Side-chain changes in a minibinder against a toxin-antitoxin repressor

The starting design was a 77-residue minibinder with two helices, modelled against the cytotoxic translational repressor of a toxin-antitoxin stability system from unclassified Opitutaceae. All structures and binding effects described here were computed, not observed.

Target sequence: MSGKHPAYTVRARAQVYAFMQTLGLEDARKLKRAIKGLADGRGNIHALSEPLDGFYRLRQGGYRVVFWYRSGKIIECVFAERRSVIYELLQGEILARLRTGET

Starting design: NLKEAIYKIHKIAKKLFEIAKIAEEISNELEKKYGKKSEIAIKALKFLDEAFAFVSQAYDLYFELNDLYEEEEKKKQ

Folding the sequences together gives this model.
Amino acid sequence: MSGKHPAYTVRARAQVYAFMQTLGLEDARKLKRAIKGLADGRGNIHALSEPLDGFYRLRQGGYRVVFWYRSGKIIECVFAERRSVIYELLQGEILARLRTGET
Amino acid sequence: NLKEAIYKIHKIAKKLFEIAKIAEEISNELEKKYGKKSEIAIKALKFLDEAFAFVSQAYDLYFELNDLYEEEEKKKQ
């Protein structure tokens, strides 16, 4: 059956798993499955604007996951949080990761 | 039994996550010291990717076993 291979490999990093561990079973399951679905381009996805150009967010229920496309057909999820968390705090953490991750 | 398997796989997932966090620290330190393009930093990142892939697999199994448990409990109603 053609099309069964994912277009991308999905990798989640430490903060995403730490956040998932704070959730109840049902929410954790739904979040993990939404993240896995990114491999096939599934989900409520939006590109982020400056200063986070190059990053995307996945919305699932009351949560959002920030990811980017890394070389080698990898989707890397770097941050997860409740949708109520103010955007400026999220930007600060992601920008810090960009500075350590450049070059 | 299934409850015990669920407990054990969840414990494994959490331990694998702790190991993956250490691997991430190593990767960050090597990138900082030798640069992201150094051979050793590239190897550390590959190891880190594999570590988090294993964490992902453990959580997938944990959720699948919980699904199975819930299905079996419904059959008792």
């Amino acid at each position: 059956m053609s099309g069964k291979h994912p277009a991308y490999t999905v990798r989640a990093r430490a903060q995403v798993y730490a956040f998932m561990q704070t959730l109840g079973l049902e929410d954790a399951r739904k979040l993990k499955r939404a993240i896995k679905g990114l491999a096939d381009g599934r989900g409520n996805i939006h590109a982020l604007s400056e200063p986070l150009d190059g990053f995307y967010r996945l919305r699932q229920g009351g949560y959002r996951v920030v990811f980017w496309y890394r070389s080698g057909k990898i989707i890397e999820c770097v941050f997860a949080e409740r949708r109520s968390v103010i955007y400026e705090l999220l930007q600060g953490e992601i920008l810090a990761r960009l500075r350590t991750g450049e070059t | 039994n299934l409850k015990e398997a669920i407990y054990k796989i969840h414990k494994i997932a959490k331990k694998l996550f702790e190991i993956a966090k250490i691997a991430e620290e190593i990767s960050n330190e090597l990138e900082k010291k030798y640069g992201k393009k150094s051979e050793i930093a590239i190897k550390a990142l590959k190891f880190l990717d594999e570590a988090f892939a294993f964490v992902s697999q453990a959580y997938d199994l944990y959720f699948e076993l919980n699904d199975l448990y819930e299905e079996e409990e419904k059959k008792k109603q």

The binder's second helix supplied most of the interface. Its F52, V55, Y59, Y62 and F63, with F17 from the first helix, covered a largely helical target surface running from R13 to K32. Binder D49, D60, D67 and E70 formed salt bridges with target lysines and arginines. Each variant was compared with the parent sequence, meaning the best design up to that point.

1. D60E was strongly disfavored by the calculation. In the binder's second helix, D60 had formed salt bridges with target K32 and K36, whereas the variant could not be placed reliably. Glutamate keeps the charge but adds a methylene, so reach probably mattered.

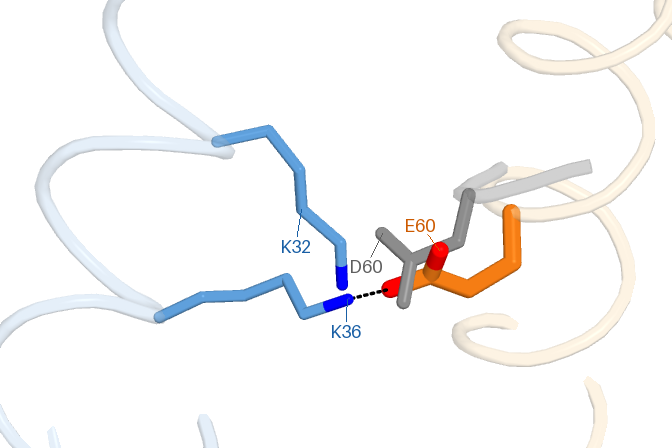
D60E beside target K32 and K36, with the old side chain gray, the new one orange and target residues blue. Each close-up shows one of several predicted models, with close polar atoms joined by dashes; only those that persist from model to model count as bonds in the text.

2. With Y59I, computed binding went down sharply. This second-helix tyrosine had rested against target Y17 and M20 and hydrogen-bonded to Q21. Isoleucine offers neither a ring nor a hydroxyl, which may explain why no dependable binding arrangement emerged.

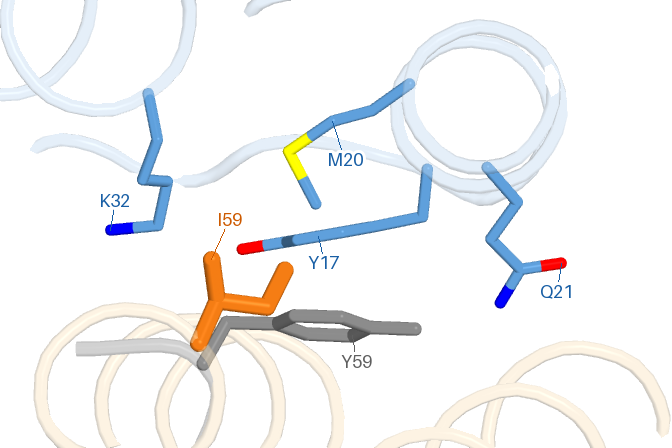
Y59I laid onto the earlier design's pose, with target Y17, M20, Q21 and K32.

3. E24D scored far below the parent sequence. On the binder's first helix, E24 had only grazed target R13 and A14, yet the shorter aspartate left the complex uncertain. Such light contacts did not explain so large a loss.

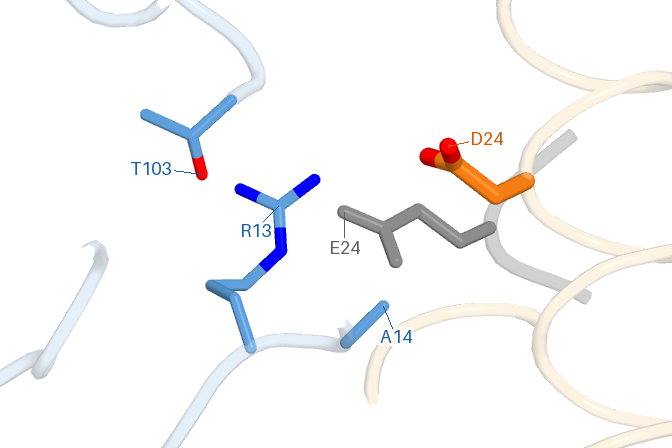
E24D with target R13, A14 and T103.

4. The predicted effect of Y59L was strongly negative, and the binder's placement was again unresolved. Leucine suits a helix better than isoleucine, but it likewise cannot reproduce tyrosine's flat contact with target Y17 and M20 or its hydrogen bond to Q21. Hydrophobicity alone seemed insufficient.

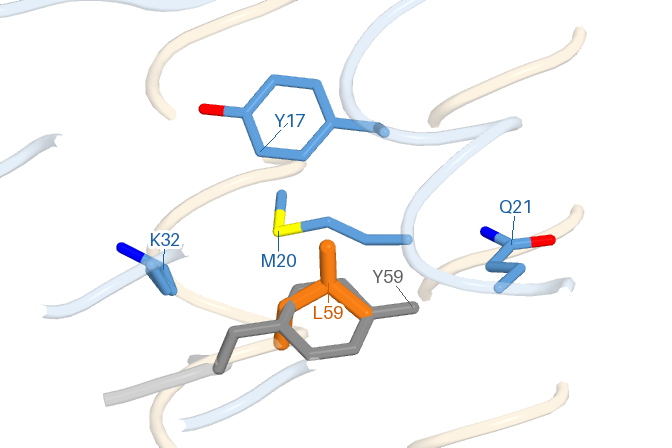
Y59L with target Y17, M20, Q21 and K32.

5. N28D made computed binding go up sharply. Neither residue at this first-helix position held a steady target contact in this comparison, although binder L45 gained one with target R70. The added negative charge may have suited the basic surface around target R13. N28D was carried forward into the parent sequence.

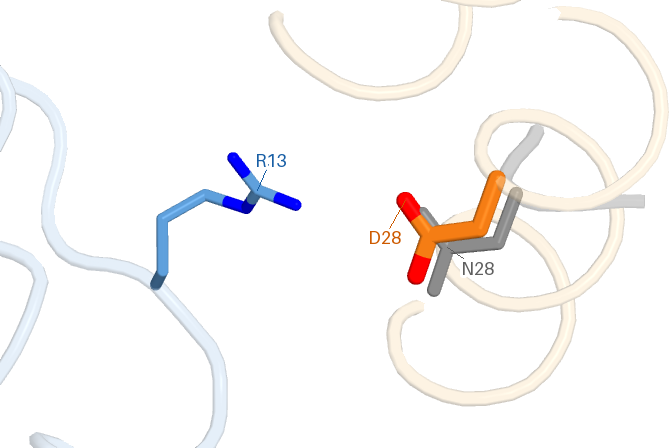
N28D with target R13.

6. With F63W, the modelled interface deteriorated severely. The second-helix phenylalanine had nestled among target L25, A28, R29 and K32, while the tryptophan variant found no trustworthy fit. The larger double ring was possibly a poor match for that space.

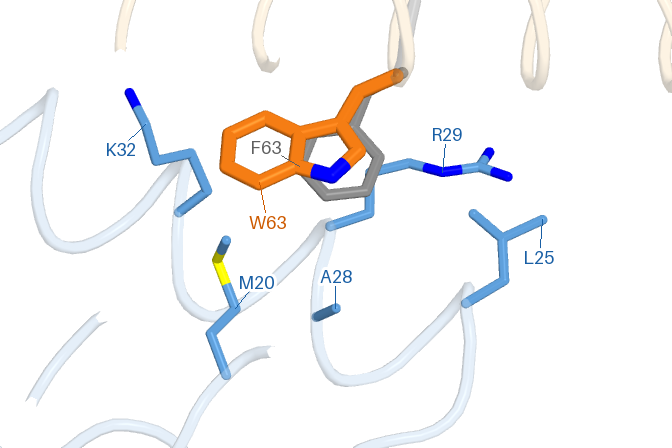
F63W laid onto the earlier design's pose, with target M20, L25, A28, R29 and K32.

7. K21R scored about level with the parent sequence and was not kept. Lysine and arginine both merely brushed target A14 from the binder's first helix, consistent with an edge position that accepts either long, positive side chain.

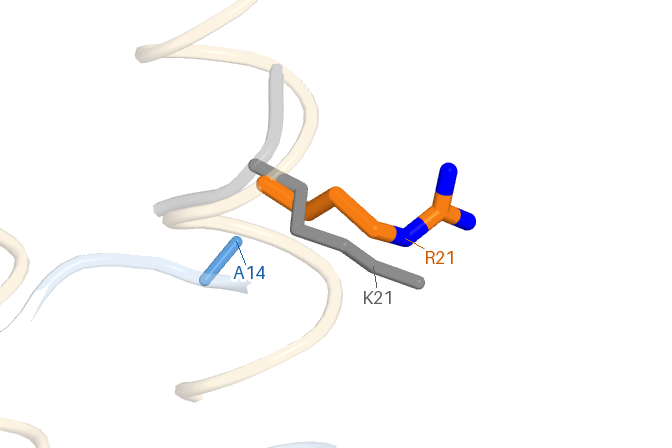
K21R with target A14.

8. F63Y was heavily disfavored by the calculation. Tyrosine retained the contacts with target L25, A28, R29 and K32. Elsewhere, binder K21 gained contact with target A14 and binder D60 lay closer against target K36, but binder Y59 lost target M20. Together with F63W, this suggested a site intolerant of added bulk or polarity.

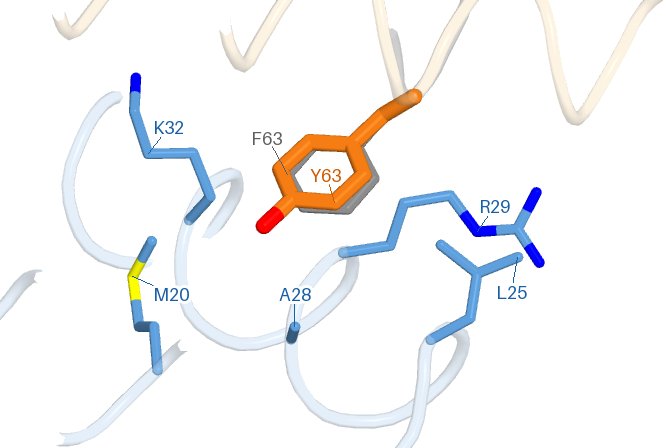
F63Y with target M20, L25, A28, R29 and K32.

9. Computed binding went down steeply with F52A. From the binder's second helix, F52 had covered target R13, A14 and Y17; with alanine, no convincing complex was predicted. A lone methyl group probably left too much of that patch unfilled.

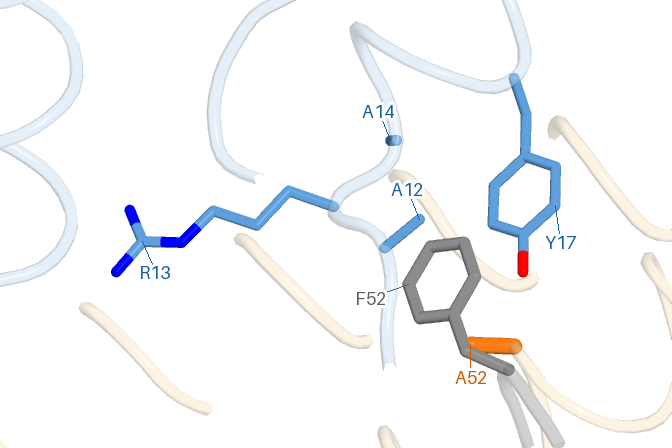
F52A with target A12, R13, A14 and Y17.

10. F17H had a large negative predicted effect. The first-helix ring had lain against target A14, Y17, A18 and Q21, and the variant's position on the target was uncertain. Histidine is also aromatic, but its polarity likely suited this mostly nonpolar patch poorly.

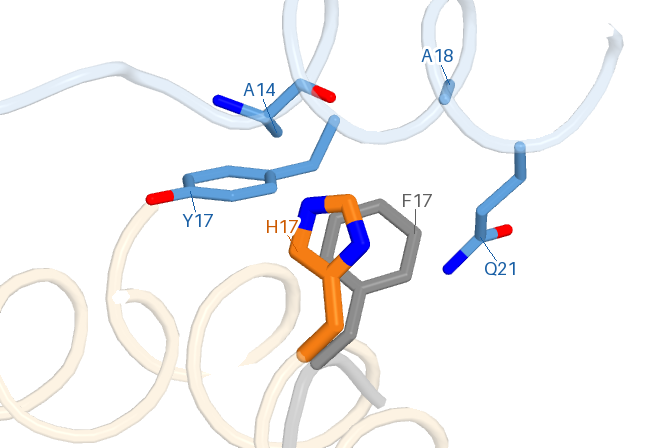
F17H laid onto the earlier design's pose, with target A14, Y17, A18 and Q21.

11. With F52M, the modelled interface improved. Methionine preserved the contacts with target R13, A14 and Y17. Binder K21 and E24 both settled against target A14, and an unfavorable approach between binder D49 and target E76, both negative, disappeared. A flexible hydrophobic chain may have filled the site while letting its neighbors adjust. F52M joined N28D in the parent sequence.

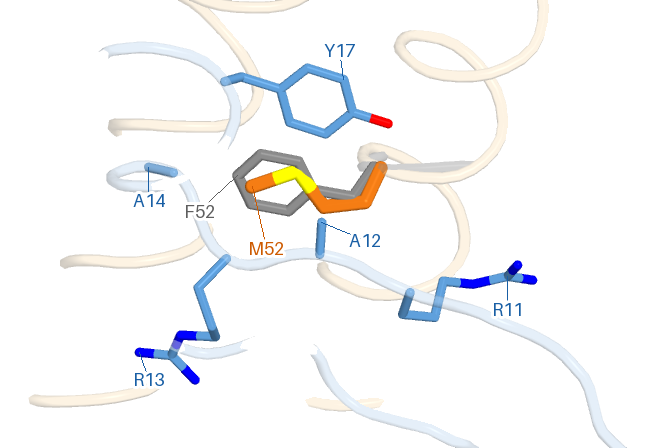
F52M with target R11, A12, R13, A14 and Y17.

12. N1D left computed binding essentially unchanged and was not retained. Neither asparagine nor aspartate at the binder's N-terminus made lasting contact with the target. Extra negative charge apparently offered little this far from the interface.

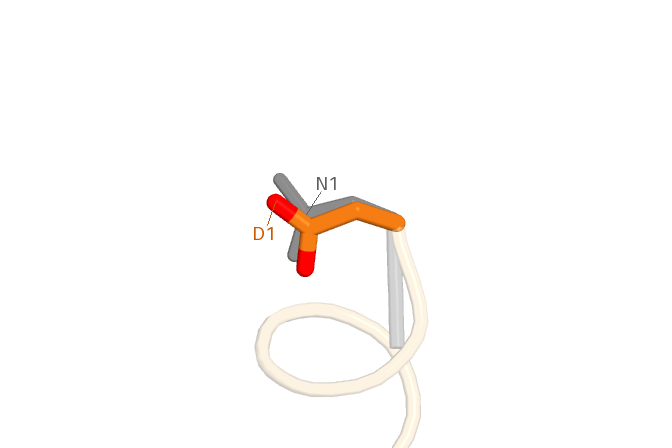
N1D, with no target residue close enough to be drawn.

13. The predicted effect of F17L was roughly neutral. Leucine kept target A14 and Y17 but gave up A18 and Q21, while binder M52 lost touch with target R13 and A14. Set beside F17H, this suggested that nonpolar character mattered more than a ring. The parent sequence kept F17.

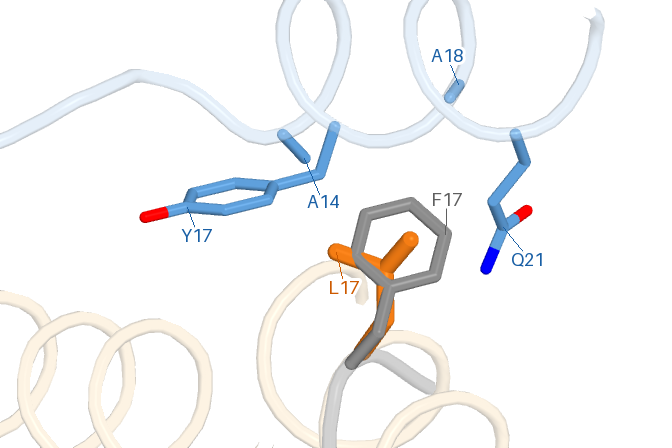
F17L with target A14, Y17, A18 and Q21.

14. L48K was neither favored nor disfavored by the calculation. The second-helix leucine had no persistent target contact. Lysine formed a salt bridge with target E76 but approached the positive R13 and R70, and binder M52 lost contact with target R13. Gains and costs may have cancelled, and L48 stayed.

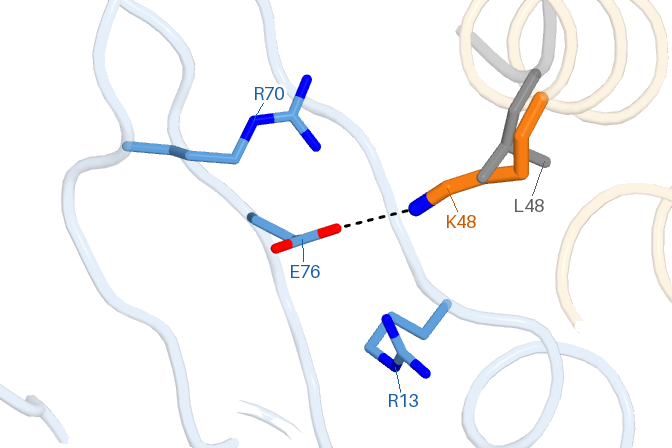
L48K with target R13, R70 and E76.

15. E24Y scored well below the parent sequence, by a large margin. In this parent, binder E24 lay against target R13 and A14, with a salt bridge to R13 and a hydrogen bond to the A14 backbone. Tyrosine yielded no reliable complex. Since aspartate had also fared badly earlier, both charge and length seemed important.

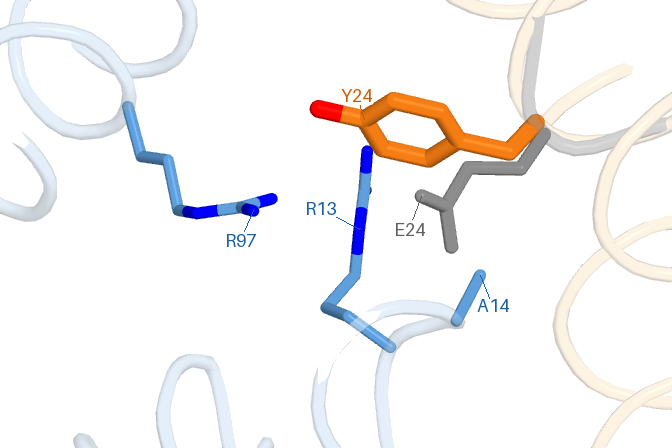
E24Y laid onto the earlier design's pose, with target R13, A14 and R97.

16. D60F caused the modelled interface to deteriorate drastically, leaving the binder without a well-defined placement. A neutral ring cannot replace aspartate's salt bridges to target K32 and K36. Taken with D60E, this pointed to a need for a short, acidic side chain.

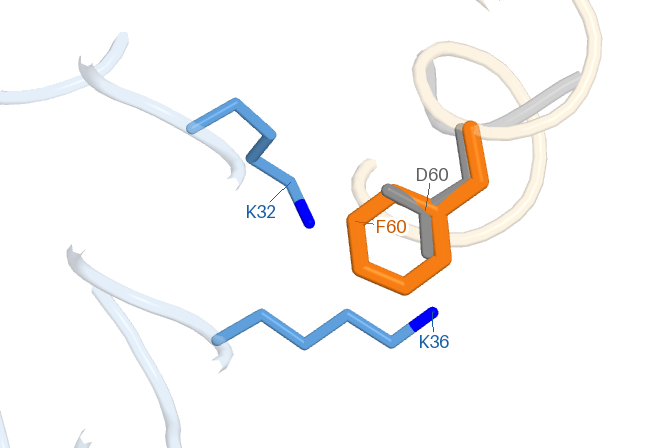
D60F laid onto the earlier design's pose, with target K32 and K36.

The best design overall carried N28D and F52M, and its predicted binding was far above that of the starting design.

Final design: NLKEAIYKIHKIAKKLFEIAKIAEEISDELEKKYGKKSEIAIKALKFLDEAMAFVSQAYDLYFELNDLYEEEEKKKQ

Its interface was modelled with confidence. Binder D28 formed a salt bridge with target R13 in this complex, a contact that had not been steady when the change was introduced.

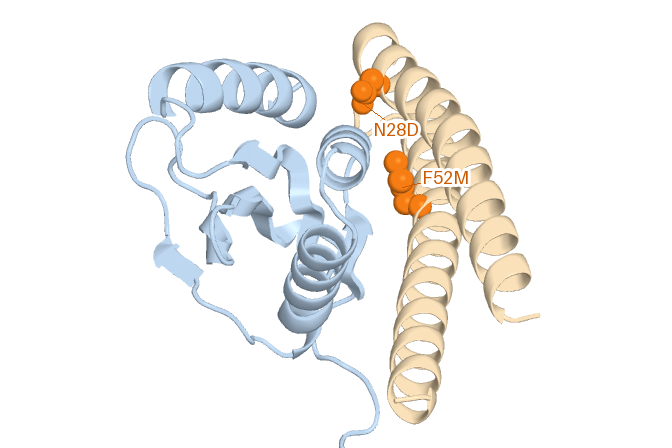
The whole final complex, with the target pale blue, the binder pale orange and side chains differing from the start as orange spheres.

For this target, the predictions favored a hydrophobic center bordered by well-placed acids. In the center, they favored binder Y59 against target Y17, M20 and Q21, and binder F63 among target M20, L25, A28, R29 and K32. Binder position 52 did best with methionine, and position 17 accepted phenylalanine or leucine. At the border, they favored binder E24 and D28 beside target R13, and binder D60 between target K32 and K36. Binder D49, D67 and E70 also paired with target arginines, though these positions were never varied.

The changes tried at binder positions 1, 21 and 48 made little predicted difference. The calculations argued against aliphatic replacements for binder Y59, larger or more polar rings at 63, alanine at 52 and histidine at 17. They also argued against replacing binder E24 or D60 with an aromatic residue, or even with the other acid.